Mutating a minibinder against a DUF960 family protein

The target is a DUF960 family protein from Ruminococcus flavefaciens, possibly a single domain of it. The site is a set of strands carrying nonpolar and basic side chains, bordered by acidic loops.

The target sequence is: MVTKNNYISRGVDLSIPRELQLFIWRCMENLPELHDDVQIFELKQKGKLQRITHRTVEPDYRRNYDLSMEDPITQKIYVVEQKDFSTMLLASEA

The starting binder, 65 residues with two helices, is: SGELGRQLERIERKYGRPVRYYERALRRSSSPEERAELRRQLQKARRRYSRQEKKVVKEYVPQQQ

Structure prediction before any mutation:
């Protein structure tokens, strides 16, 4: 079994709860063999639930998840895959 | 905010407006025929937005480490 190195930016490290980071990495692990090298995760509060929208451009894909979490957050996250590693970063990151 | 953030803000201003327009129009519509057309237009707007988003993110992230 060969796995990529997974990196997170400082913004992700400081702002995104570990449980959500792990959920996103699980989504990455469950991707079909042919998938987009940029994966988009929109995190939004939906009442008492954490809404996560996972979407890609190629293929044109969009799926929503509603998770029970104590403190739902609003953020947009990109995971960019490259040959030997993947990087998770915030859309707002400077 | 950084260069990525500034580019994404420009994309939101230019490509986000049509998305929000069709989202609002769908919320107000009850006609099945109108809703079908609005969904088609929303999908097109969302695709345009996502393509620009992907382009900017790929240009920003380092190629190799």
């Amino acid at each position: 079994m060969v796995t990529k190195n997974n990196y997170i930016s400082r913004g992700v490290d400081l702002s995104i709860p570990r449980e959500l980071q792990l959920f996103i990495w699980r989504c990455m692990e469950n991707l079909p063999e042919l998938h987009d090298d940029v994966q988009i995760f929109e995190l939004k509060q939906k009442g008492k639930l954490q809404r996560i929208t996972h979407r890609t451009v190629e293929p044109d894909y969009r799926r929503n998840y509603d998770l029970s979490m104590e403190d739902p957050i609003t953020q947009k996250i990109y995971v960019v895959e490259q040959k030997d590693f993947s990087t998770m970063l915030l859309a707002s990151e400077a | 905010s950084g260069e990525l953030g500034r580019q994404l803000e420009r994309i939101e201003r230019k490509y986000g407006r049509p998305v929000r327009y069709y989202e609002r129009a769908l919320r107000r519509s009850s006609s099945p025929e109108e809703r079908a057309e609005l969904r088609r237009q929303l999908q097109k707007a969302r695709r345009r937005y996502s393509r620009q988003e992907k382009k900017v993110v790929k240009e920003y992230v380092p190629q190799q480490q």

The target's strands supply V38, R62, K76, Y78, V80 and L89, and its loops supply D36, D37, V57, E58, A91 and E93. Every structure and effect on binding described here is computed, not measured. Each variant is compared with the parent sequence, meaning the best design so far.

Do G5H, L8Q and R46D together strengthen or weaken the complex? They are predicted to weaken it greatly, leaving no reliable binding pose. In the parent sequence, G5 and L8 of the first helix face target A91, with L8 also against target Y78, while R46 of the second helix meets target R62. Making the leucine polar or crowding the glycine's space could be responsible, but the effects cannot be separated.

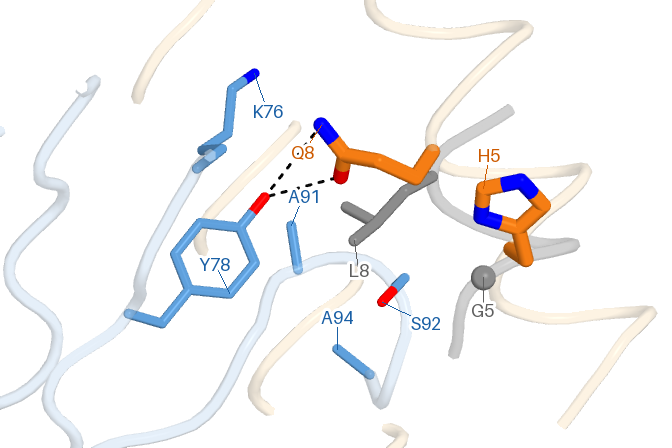
L8Q and G5H near target Y78 and A91, with old side chains gray, new ones orange and target residues blue. In every panel, a dashed line is a polar contact in that particular model; the discussion ignores those that don't recur across predictions.

If we adopt K54Y, is it worth keeping? No, predicted binding declines. Binder K54, on the second helix, forms salt bridges with target D36 and D37. Tyrosine keeps some packing and hydrogen-bonds to D37, but it is neutral, which suggests that this acidic loop prefers a positive charge.

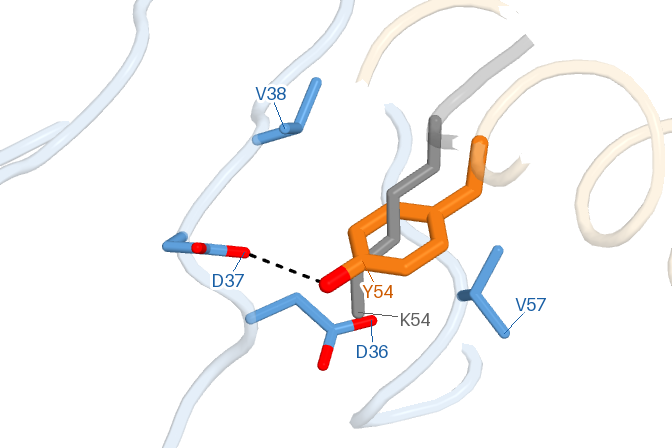
K54Y beside target D36, D37, V38 and V57.

Is Y49Q harmful or helpful? Very harmful, apparently, since no convincing complex is predicted. Binder Y49 hydrogen-bonds to target K76 from the second helix. The shorter glutamine may not reach, though that contact hardly explains so large an effect.

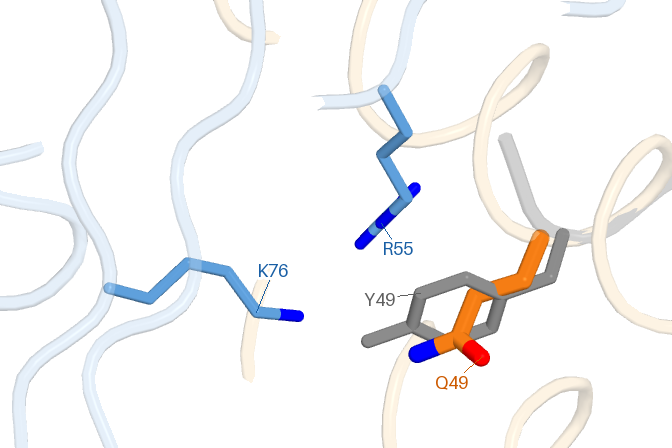
Y49Q near target R55 and K76.

Does R46K cost us anything in binding? No, it brings a large predicted gain. Binder R46 presses against target R62, positive against positive, whereas lysine only grazes target V57. Easing that repulsion plausibly helps. Binder R47 also settles against target E58, although the binder loses its bonds from Y49 to target K76 and from S50 and E53 to target R55. This variant becomes the parent sequence.

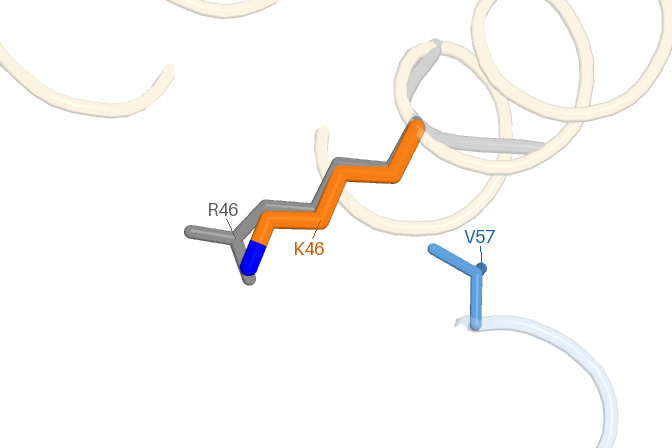
R46K near target V57, with the old binder laid onto the new pose.

Would K44R hurt the binder's grip? No, binding is expected to hold steady. Neither side chain at this second-helix position makes lasting contact with the target, and K44 stays.

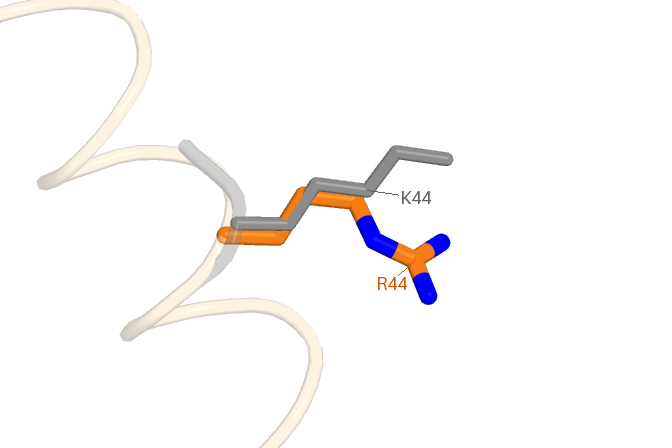
K44R, with no target residue close enough to draw.

Would the variant with G5A, L8H and R47I bind less well than the parent sequence? Yes, less well in the prediction. Binder H8 gives up the leucine's packing against target Y78 and A91 and bonds to the backbone of target A94. Binder A5 makes no stable contact, while I47 lies against target V57 and E58. The lost leucine packing is one plausible cause.

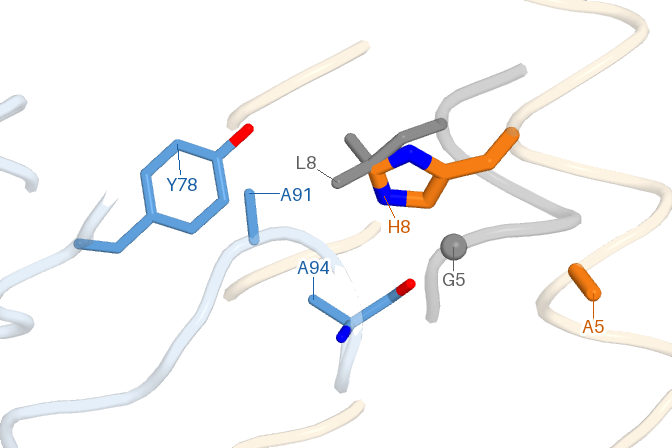
L8H and G5A near target Y78, A91 and A94.

Do R47A, R51L and K58R strengthen or weaken the complex? They weaken the modelled complex. Along the second helix, A47 only brushes target E58, and L51 loses the salt bridge to it. Binder R58 preserves the lysine's contacts with target D37 and V38, so the likelier cost is removing both arginines near target E58.

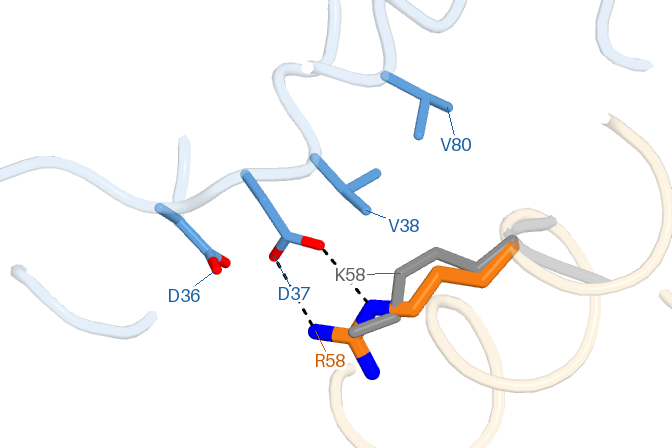
K58R beside target D36, D37, V38 and V80.

Would S50K, V57L and K58R be worth keeping together? No, predicted binding falls sharply, and the binder finds no dependable placement. In the parent sequence, S50 sits against target V57, the binder's own V57 rests on target Y78, and K58 pairs with target D37. Larger side chains may crowd this face of the helix, though none is tested alone.

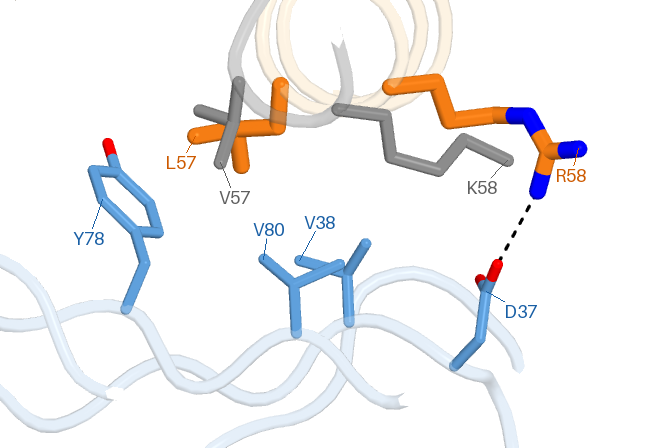
V57L and K58R near target D37, V38, Y78 and V80.

Is the combination of L4F, R47F and E53Q harmful or helpful? Very harmful, according to the prediction, and the pose changes. Binder residue 4, on the first helix, moves from target A91 and E93 to V80 and L89, while F47 loses hold of target E58. Binder Q53 lies against target V38, without the glutamate's salt bridge to target K76 or hydrogen bond to Y78. Those bonds may help to position the second helix.

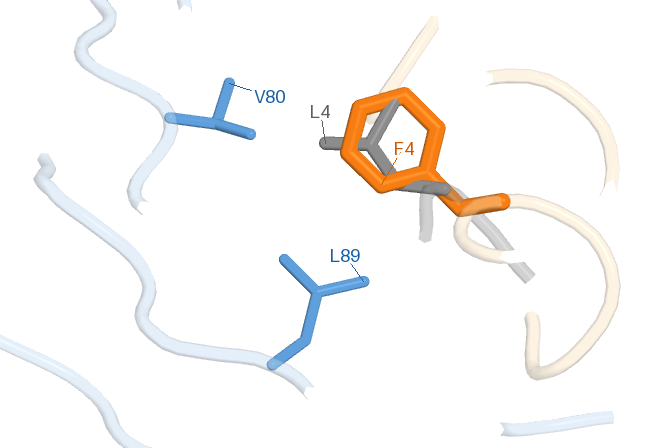
L4F near target V80 and L89, with the old binder laid onto the new pose.

Does A36E cost us anything? No, computed binding holds. This second-helix position stays off the target with either side chain. A backbone hydrogen bond appears between binder E3 and target E93 without clear benefit, and the mutation is not kept.

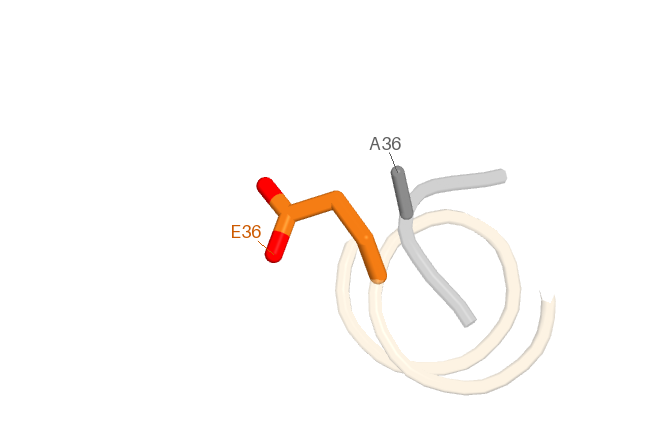
A36E, with no target residue in drawing range.

Would G2K, V57I and Q65L hurt the binder's grip? Yes, they are expected to weaken it. Binder K2 loses the glycine's faint contact with the target's C-terminus, I57 still rests on target Y78, and L65 in the binder's tail meets target F85. Binder L4 also slips off target A91, but these contacts single out no cause.

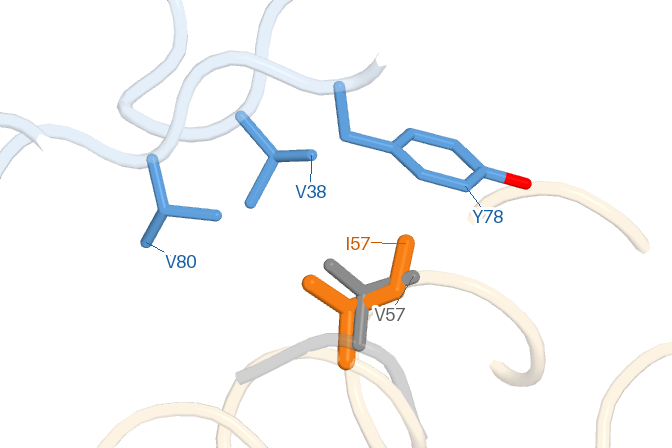
V57I beside target V38, Y78 and V80.

Would the Q41N variant bind less well than the parent sequence? No, it is predicted to bind about as well. Shortening this second-helix amide changes little, presumably because neither version engages the target, and Q41 remains.

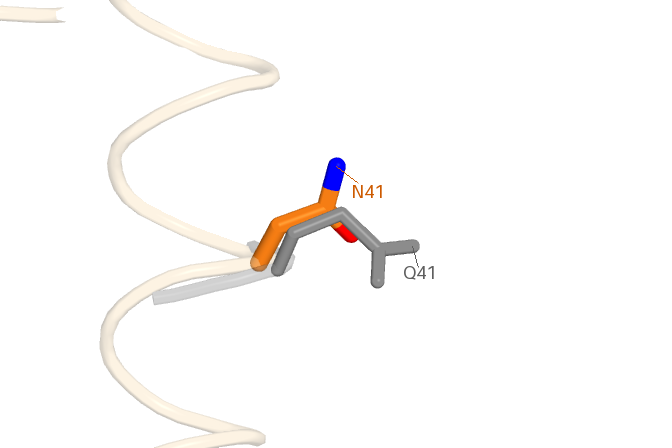
Q41N, with no target residue near enough to show.

Do L8A, S50T and P62A strengthen or weaken the complex? They weaken it greatly in the prediction. Binder A8 no longer reaches target Y78 and A91, whereas T50 still meets target V57 and binder residue 62 has no steady partner before or after. This points toward the lost leucine packing, without clearing the other mutations.

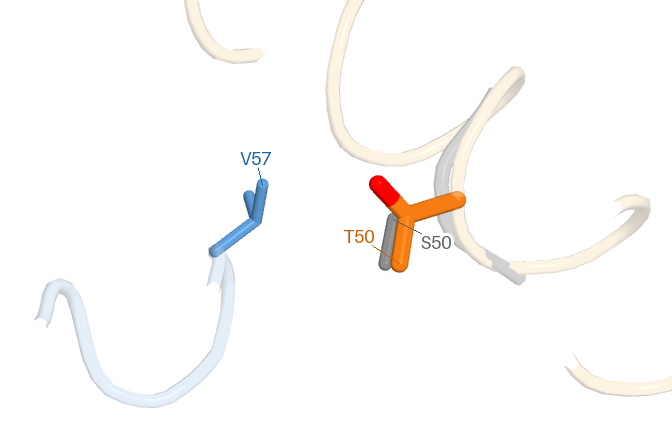
S50T beside target V57.

If we adopt Y49Q, Q52P and P62A, are they worth keeping? Yes, predicted binding improves, and all three join R46K in the parent sequence. None of these second-helix positions holds the target before or after, but binder K46 now packs against target V57, binder V57 reaches target L89, and binder Q65 hydrogen-bonds to target Q82. Proline tends to bend or end a helix, so adding one and removing another may adjust the fit.

Recall that Y49Q alone fares very badly in the starting design. Here it has different companions, and the tyrosine's bond to target K76 is already gone, so its effect seems to depend on context.

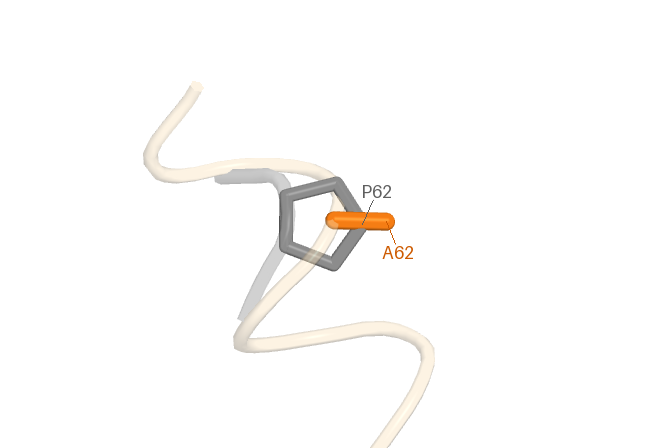
P62A, with no target residue close enough to draw.

Is Y60R harmful or helpful? Neither, as far as the prediction shows. Near the end of the second helix, arginine trades the tyrosine's packing against target L89 and E93 for a hydrogen bond to the backbone of target A94, and binder V57 leaves L89. The changes may offset each other, and Y60 stays.

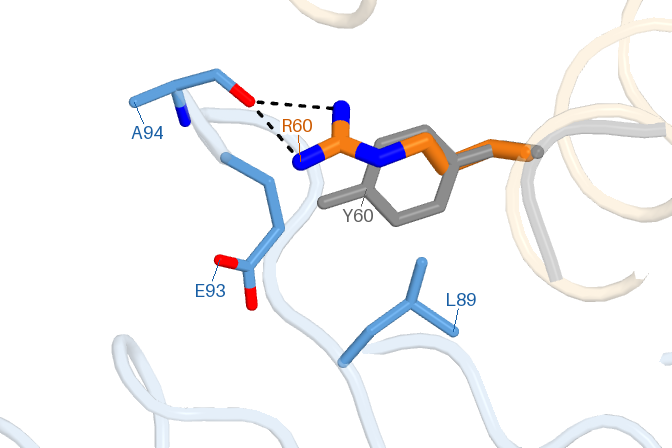
Y60R near target L89, E93 and A94.

Do R47M, R51Q and K54M cost us anything? Yes, predicted binding drops steeply, with no trustworthy pose. In the parent sequence, R47 lies against target E58, R51 forms a salt bridge with it, and K54 pairs with target D36. All three replacements are neutral, which probably leaves these acidic loops poorly matched.

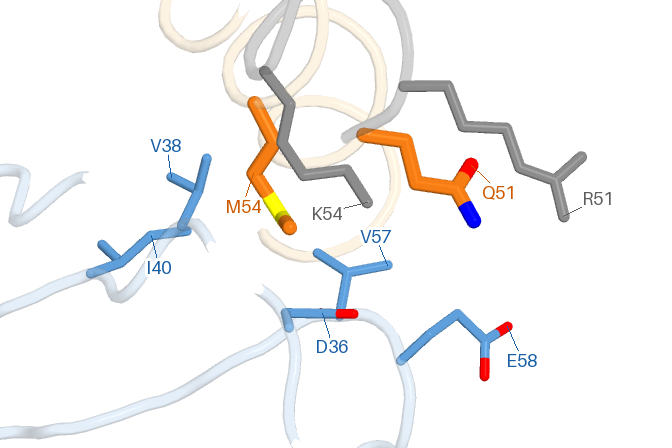
K54M and R51Q near target D36, V38 and E58.

Would L4K, R47Y and K54Y hurt the binder's grip? Yes, they are expected to weaken it severely, and no well-defined complex emerges. Binder residue 4 gains a charge near nonpolar target L89 and A91, while the tyrosines remove charges beside target E58 and D36. K54Y is already unfavorable alone in the starting design, so it likely contributes.

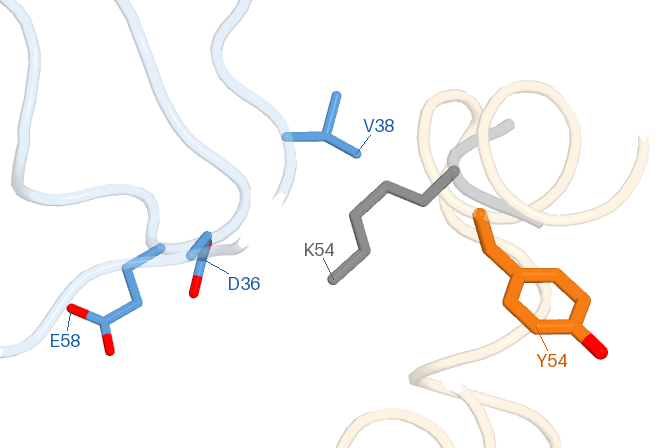
K54Y near target D36, V38 and E58.

Would the P18A variant bind less well than the parent sequence? No, its computed binding is about the same. Neither proline nor alanine at this first-helix position engages the target, and the mutation is not carried forward.

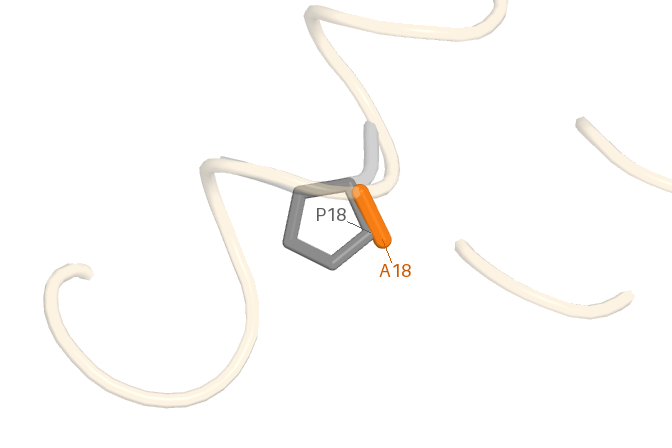
P18A, with no target residue in drawing range.

Do L8R, R47V and E53Q strengthen or weaken the complex? They are predicted to weaken it greatly. Binder R8 leaves target Y78 and only skims A91, while Q53 loses the glutamate's bonds to target K76 and Y78. Binder V47 still touches target E58, so the losses around target Y78 seem the likelier explanation.

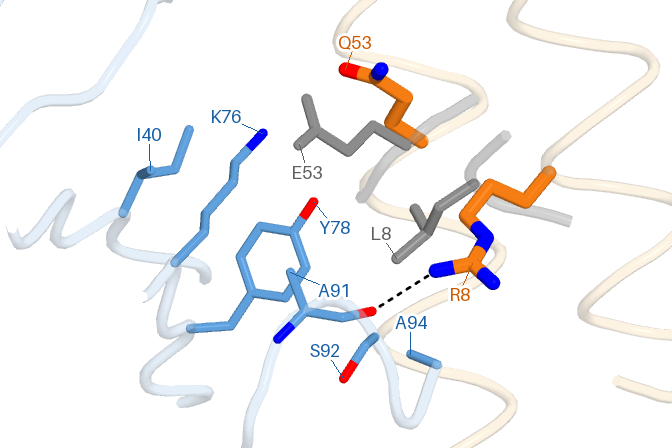
L8R and E53Q near target K76, Y78 and A91.

The best design overall carries R46K, Y49Q, Q52P and P62A, and is predicted to bind far better than the start, with a confidently modelled interface.

Its sequence is: SGELGRQLERIERKYGRPVRYYERALRRSSSPEERAELRRQLQKAKRRQSRPEKKVVKEYVAQQQ

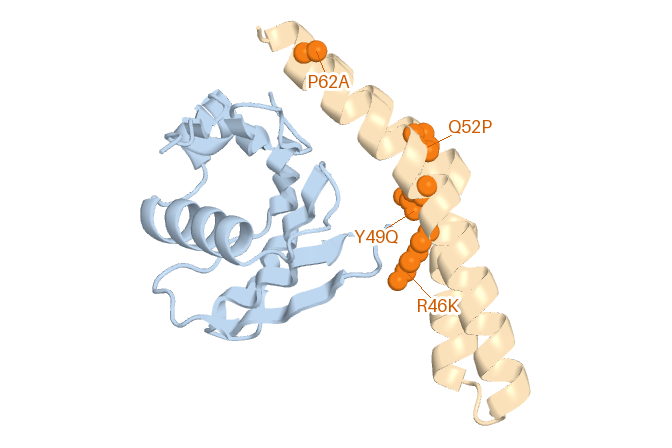
The final complex, with the target pale blue, the binder pale orange, and R46K, Y49Q, Q52P and P62A as orange spheres.

So what does this target want from a binder? The predictions favor nonpolar cover for its strands and the neighboring loop: binder L8 on target Y78 and A91, binder V57 on target Y78 and L89, and binder Y60 and V61 around target L89. Beside that patch they favor matched charges, with binder E53 bonding to target K76 and Y78, binder K54 and K58 pairing with target D36 and D37, and binder R47 and R51 meeting target E58.

They also favor lysine over arginine at binder position 46, near target R62, and the combination of Q49, P52 and A62, which seems to act indirectly. Variants that replace binder L8, neutralize E53 or the basic residues facing the acidic loops, or enlarge binder S50 or V57 all fare worse in the predictions, though most of that evidence comes from mutations made together.